A binder for this site has to cover a small patch of exposed leucine and methionine side chains on a β-sheet while also accommodating the acidic residues around its rim. The target was a translation elongation factor IF5A C-terminal domain-containing protein from Tylenchina, and the binder was a helical minibinder of 85 residues. All structures and binding effects here were computed, and confirming them would take experiments.

Target sequence: MDVPVVKRKEYQLLSINDDSYVSLMDLDTCETKDDLKLPEGQLGDEIKQAFEKDESSISLAVVAACGEEAILGWKTMTK

Starting binder: SSNMRAYRLKRRLIRRFRRVIRRQSNPRAIKFFRGLIRVLRAIIRPRQLRLLFRNIRRVLIRFYEIVRDDPSAGRAVLEALAVLN

Co-folded model of the target and the binder:
């Protein structure tokens, strides 16, 4: 395989579970995804603060490449 | 207490979603409500449940826009929204 495929997809954050796993919803299919943990460090802290503030819906940017997935960003969603 | 109200609402939502699923033939709607049941069952703490209820309301409204051309799925979403009022 000459060039790895990088896929980026946004999911709505539904909940942050006690074990730091997050429950997400695919914005296009409305299927749930629950196999990722909240990132450690500043990014995870920002996501948690924004989610618990609960002023707007939160989307997470999930990047998949080389058999791995990671939450790499977040933003507020427009209504 | 507000904690007991959160647990009661969780149970009501799961029951309503199961009832809605039994009446659905739209596979997208079935998958949607099954996913919400799974998310609800994973949350134990009342504060996290209350945040989840608000997010469930938001995704129900979005899902309604996706399925509005299917009257049966549309009614199921409206039934689910009624529980959250």
């Amino acid at each position: 395989m000459d060039v790895p495929v990088v896929k980026r997809k946004e999911y709505q954050l539904l909940s942050i579970n006690d074990d730091s796993y997050v429950s997400l919803m695919d914005l296009d299919t409305c299927e749930t995804k629950d196999d990722l943990k909240l990132p450690e460090g500043q990014l995870g802290d920002e996501i948690k603060q924004a989610f618990e503030k609960d002023e707007s819906s939160i989307s997470l940017a999930v990047v998949a490449a080389c058999g791995e997935e990671a939450i790499l960003g977040w933003k507020t969603m427009t209504k | 207490s507000s904690n007991m109200r959160a647990y009661r609402l969780k149970r009501r939502l799961i029951r309503r979603f199961r009832r809605v699923i039994r009446r659905q033939s739209n596979p997208r709607a079935i998958k949607f409500f099954r996913g919400l049941i799974r998310v609800l069952r994973a949350i134990i703490r009342p504060r996290q449940l209350r945040l989840l209820f608000r997010n469930i309301r938001r995704v129900l409204i979005r899902f309604y826009e996706i399925v509005r051309d299917d009257p049966s799925a549309g009614r199921a979403v409206l039934e689910a929204l009624a529980v959250l009022n």

In the starting model, binder helices 2 and 3 lay across the sheet. Binder F32, L52, N55, V59 and F63 covered target L14, M25 and C30, while binder K31, R38, R54 and R58 formed salt bridges to the rim. Each mutant was made from the current lead, meaning the best design up to that point. Mutations always refer to the binder.

## Mutant 1: N55E, V59A

In terms of predicted binding, N55E with V59A was a large step backward from the starting design. Both positions lie in helix 3, where N55 had rested on target L14 and V59 on target M25. The mutant could not be placed reliably on the target, so there were no new contacts to interpret, and neither mutation could be blamed alone. The starting design remained the current lead.

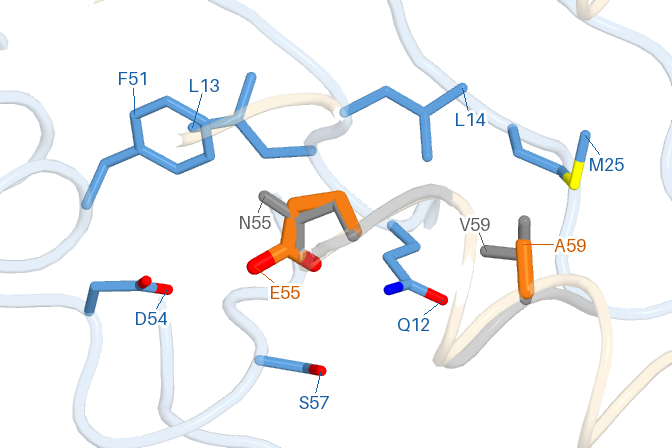
N55E and V59A laid onto the earlier pose, with old side chains gray, new ones orange, and target residues including L14 and M25 blue. Each close-up shows one of several predicted models, with close polar atoms joined by dashes; the description keeps to bonds found in a majority of the models.

## Mutant 2: R28H, V59L

With R28H and V59L made, modelled recognition of the target deteriorated sharply. In helix 2, R28 had grazed target D28 and T29, whereas histidine held no lasting contact. L59 reached target L14 as well as M25, but that wider coverage did not rescue the pair. Extra bulk at 59 or the loss of a positive charge near the acidic loop may have been responsible. Both mutations were dropped.

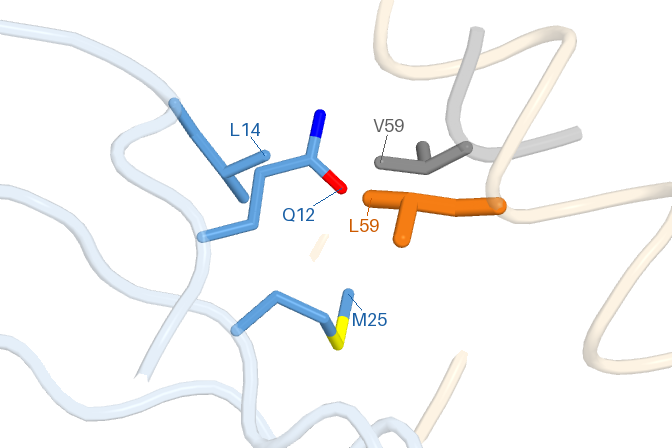
V59L beside target Q12, L14 and M25.

## Mutant 3: L51R, V59A

L51R and V59A, when placed in the current lead, shifted predicted binding favorably. In helix 3, L51 had lain against target F51, E52 and D54, a rather acidic setting for a leucine. Arginine kept the contact with target F51, hydrogen-bonded to its backbone and formed a salt bridge with target D54. The smaller A59 still touched target M25, and binder N55 gained a backbone hydrogen bond to target Q12. Either mutation could have contributed, and both were carried forward.

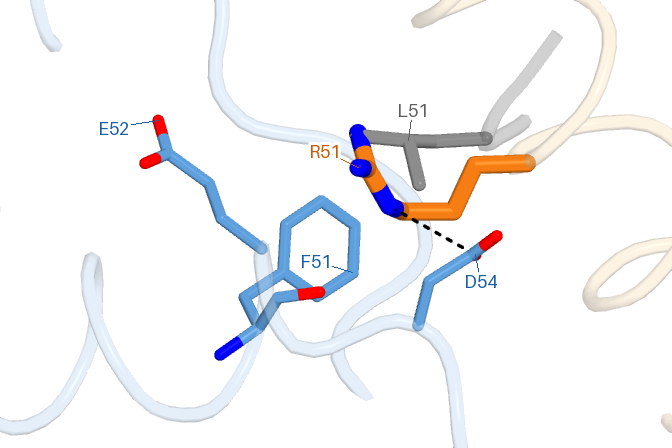
L51R with target F51, E52 and D54.

## Mutant 4: R45Q, Q48E, R62K

For computed binding, the combination of R45Q, Q48E and R62K was a major setback. Loop residue R45 had paired with target D18, while in helix 3, Q48 had bonded to the backbone of target I16 and R62 had leaned on target L27 and C30. No trustworthy pose emerged. Removing a positive charge and adding a negative one near an acidic surface plausibly hurt, though R62K may have too. None was kept.

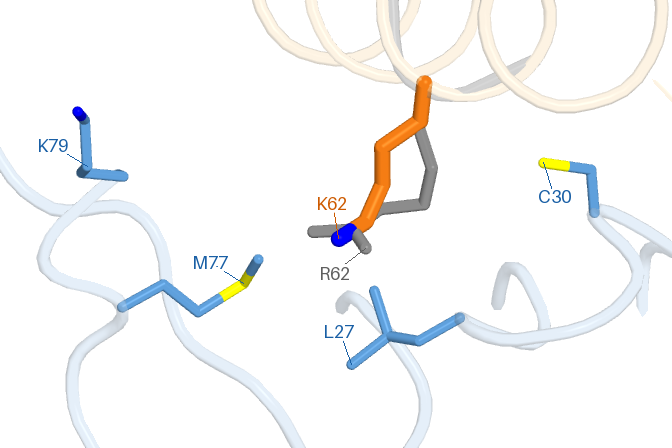
R62K with target L27, C30, M77 and K79.

## Mutant 5: R58L

Once R58L was made, predicted recognition improved. This helix 3 arginine had contacted target S57, M77 and K79, with a hydrogen bond to the K79 backbone. Leucine only brushed target Q12, S57 and K79, and binder R51 and R54 lost their salt bridges to target D54. Those contacts do not explain the gain, although removing a positive charge beside a target lysine may have helped. This mutant became the current lead.

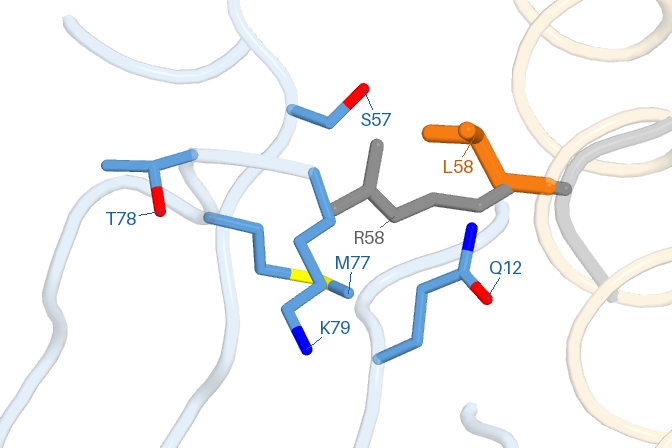
R58L near target Q12, S57, M77 and K79.

## Mutant 6: R16L, Q24S, I43T

Placing R16L, Q24S and I43T in the current lead left predicted binding about where it was. Position 16 in helix 1 and loop position 24 had no stable target contact before or after. Loop residue I43 had sat against target S15 and N17, while threonine merely skimmed S15, suggesting that this edge contact mattered little. The lead was unchanged.

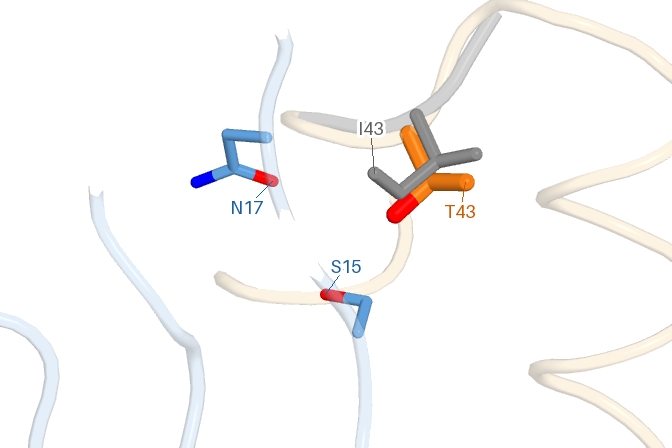
I43T next to target S15 and N17.

## Mutant 7: L36I, R47K, R62H

In modelled binding, L36I, R47K and R62H together were neither a gain nor a loss. Position 36 in helix 2 stayed just within reach of target L14 and T32, and position 47 in helix 3 lost a faint contact with target E52. H62 gave up arginine's contacts with target M25 and C30 but still lay against target L27 and bonded to its backbone, which may be the more important job. The mutations were not retained.

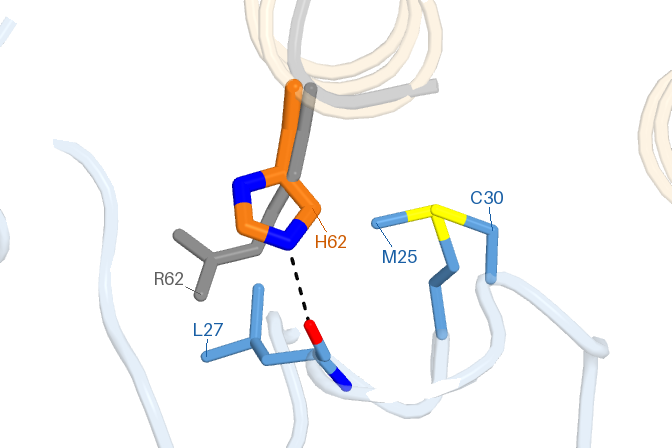
R62H with target M25, L27 and C30.

## Mutant 8: R47Q, Q48I, I66T

After R47Q, Q48I and I66T, all in helix 3, computed recognition fell steeply. The binder adopted a different pose: I66 had contacted target T29 and C30, but T66 sat against target N17. Position 48, previously without a stable contact, now grazed target C30, and position 47 lost its light touch on target E52. The rearrangement could not be traced to one mutation, and all three were discarded.

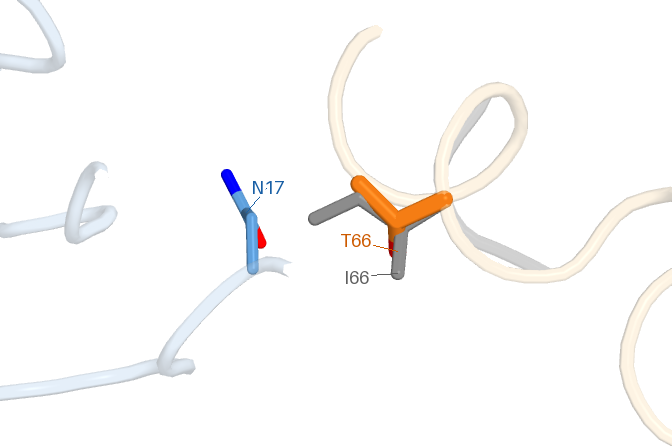
I66T near target N17, with the old binder laid onto the new pose.

## Mutant 9: G35N, A59V

G35N and A59V, introduced into the current lead, moved predicted binding unfavorably. G35 in helix 2 had scarcely met target T32, whereas asparagine pressed against it and bonded to the backbone of target C30. Position 59 moved from target M25 to Q12 and L14. The pose shifted, and binder R38 lost its hydrogen bond to target T32 and its salt bridge to target D34. Enlarging two small interface residues probably disturbed the fit, and neither change was kept.

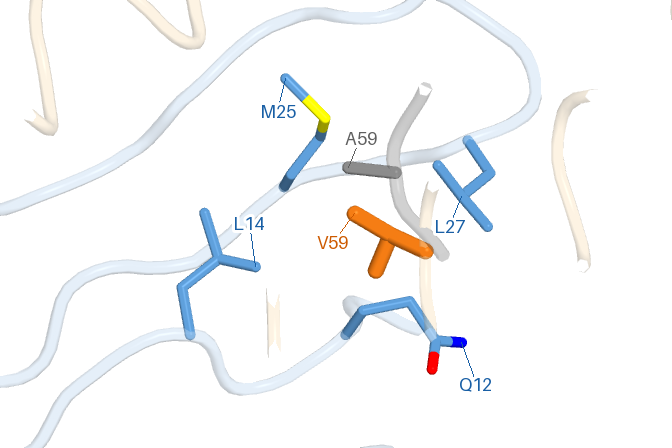
A59V among target Q12, L14, M25 and L27.

## Mutant 10: I66Y

As far as predicted binding went, I66Y was level with the current lead. Isoleucine had contacted target T29 and C30, and tyrosine retained only C30, while binder R51 recovered its salt bridge to target D54. This position apparently had room for an aromatic ring but no particular use for one, so I66 stayed.

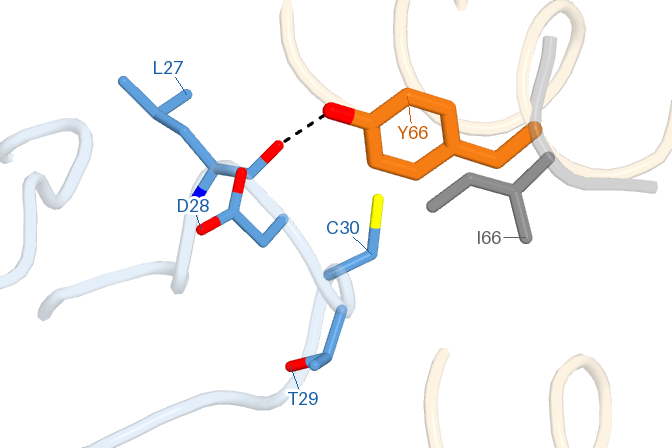
I66Y beside target L27, D28, T29 and C30.

## Mutant 11: A59V

When A59V was made alone, modelled recognition deteriorated greatly. Valine contacted target M25 just as alanine had, but binder N55, one helical turn away, lost its hydrogen bonds to target Q12 and S57. A likely reading is that the β-branched side chain kept helix 3 from settling against the sheet. This isolated comparison suggested that V59A had contributed to the gain in mutant 3. Alanine was retained.

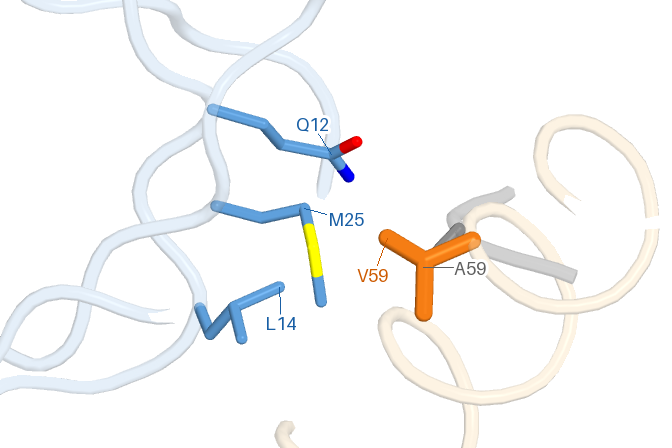
A59V with target Q12, L14 and M25.

## Mutant 12: I43V, L58V, F63L

Adding I43V, L58V and F63L to the current lead shifted computed binding for the better. V58 settled against target Q12, which leucine had only brushed. In helix 3, L63 preserved phenylalanine's contact with target C30, while V43 loosened its hold on target S15 and N17. Elsewhere, binder R28 gained contact with target T29 and binder F32 with target M25. Smaller side chains may have allowed a closer fit, but the credit could not be divided. All three entered the lead.

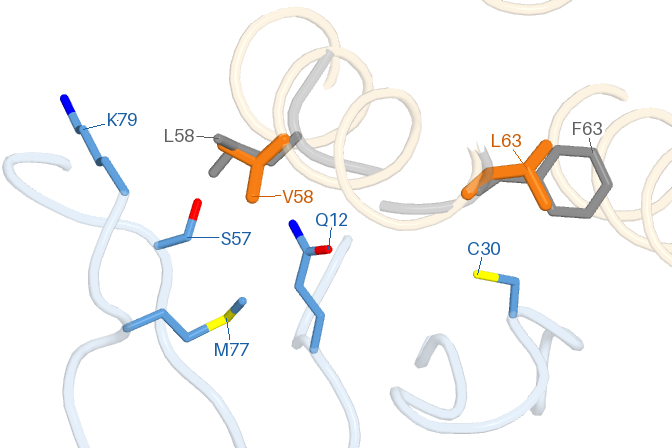
L58V and F63L with target Q12, C30, S57, M77 and K79.

## Mutant 13: N55E

In predicted binding, N55E was neither an advance nor a retreat. Glutamate kept asparagine's interactions with target Q12, L14 and S57, added another hydrogen bond to Q12, and reached target F51. Binder A59 and R62 both lost contact with target M25, perhaps offsetting those gains. Since E55 and A59 coexisted here without penalty, their failure in mutant 1 seemed to depend on the surrounding sequence. N55 stayed.

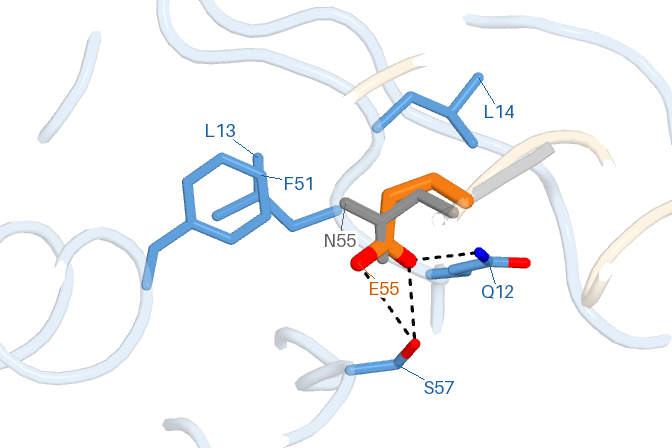
N55E among target Q12, L14, F51 and S57.

## Mutant 14: G35A, R51K, R62L

With G35A, R51K and R62L in place, expected recognition dropped drastically, and no dependable pose was found. G35 had lain close to target T32. R51 had bonded to the backbones of target F51 and E52 and paired with target D54, and R62 had bonded to the backbone of target L27. Lysine cannot reproduce arginine's spread of hydrogen-bond donors, and a leucine side chain has none, but added bulk at 35 could also have mattered. The lead stood.

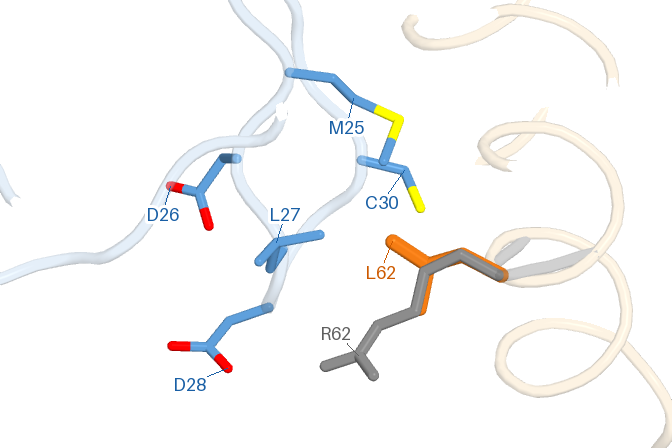
R62L laid onto the earlier pose, near target M25, L27 and C30.

## Mutant 15: V20L, N55E

V20L and N55E, put into the current lead, left modelled binding essentially unaltered. Position 20 in helix 1 made no persistent target contact as either residue. E55 again added interactions with target Q12 and F51, while binder V58 lost contact with target Q12 and binder R62 with target M25. This looked like another even trade, and it was not adopted.

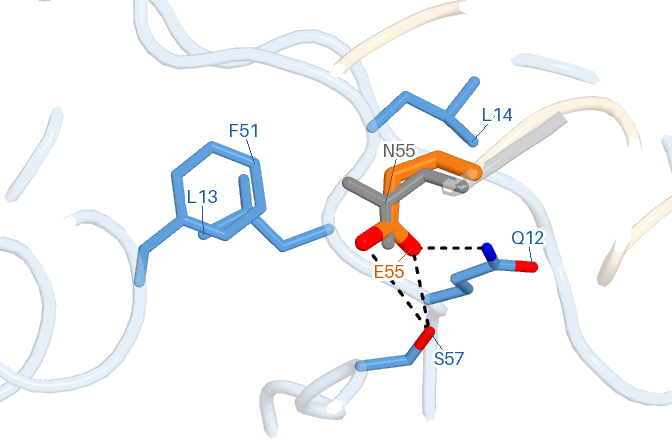
N55E with target Q12, L13, L14, F51 and S57.

## Mutant 16: Q48K

For computed binding, Q48K brought neither benefit nor cost. Glutamine had no lasting target contact in this lead, whereas lysine bonded to the backbone of target I16 and formed a salt bridge with target D18. Exposed ion pairs often barely repay the cost of shedding water, which may have applied here. Binder R51 also lost its bond to the backbone of target E52. Q48 was kept.

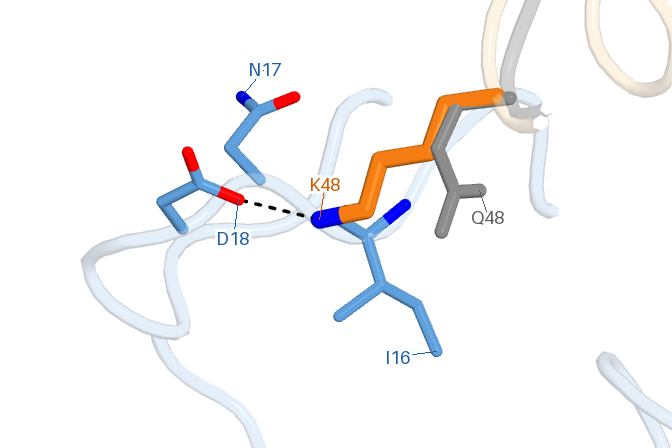
Q48K beside target I16, N17 and D18.

## Mutant 17: Q48K, N55E, V58L

When Q48K, N55E and V58L were combined, predicted recognition continued much as before. K48 again engaged target I16 and D18, and E55 bonded to target Q12 and S57. L58 only skimmed target Q12, where valine had rested, and binder R62 lost contact with target M25. The extra polar interactions gave no net advantage in this combination, so the lead did not change.

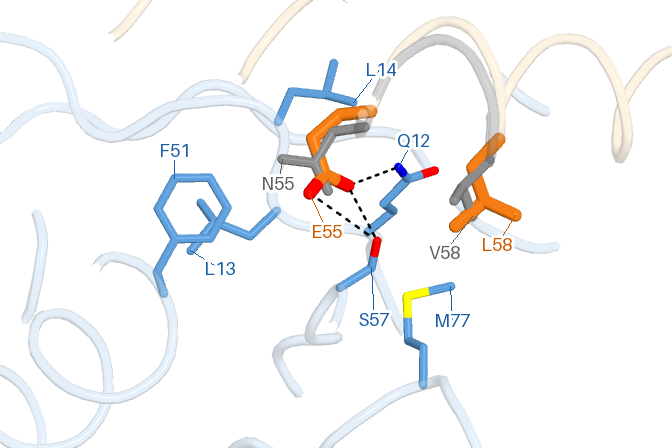
N55E and V58L with target Q12, L14, F51, S57 and M77.

## The final design and what the predictions favored

The best design was mutant 12, which differed from the start by I43V, L51R, R58V, V59A and F63L. Its predicted binding was far better than the starting binder's, and its interface was modelled with confidence.

Final binder: SSNMRAYRLKRRLIRRFRRVIRRQSNPRAIKFFRGLIRVLRAVIRPRQLRRLFRNIRVALIRLYEIVRDDPSAGRAVLEALAVLN

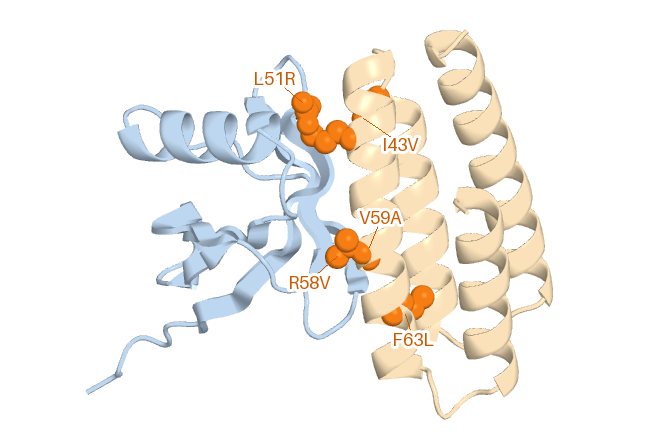
The final complex, with the target pale blue, the binder pale orange, and side chains that differ from the start shown as orange spheres.

The predictions favored a compact hydrophobic center, with binder F32, V39, L52, A59, L63 and I66 covering target L14, M25 and C30. The clearest preferences, each isolated by a single mutation, were alanine over valine at 59 and an aliphatic residue over arginine at 58. Position 55 suited a polar residue able to bond with target Q12 and S57, and either asparagine or glutamate served in the final background.

Around that center, the favored design met the acidic rim with basic residues: binder K31 paired with target E31, binder R45 with target D18, and binder R51 and R54 with target D54. Positions 51 and 62 appeared to suit side chains that donate hydrogen bonds to the target backbone, arginine at 51 and arginine or histidine at 62, although that evidence came from combined mutations.

The main thing the predictions argued against was bulk at 59. Less certainly, they disfavored enlarging G35, making positions 45 and 48 more negative, and replacing I66 with a small polar residue. Adding polar contacts at 48 or 55 was not enough to improve predicted binding.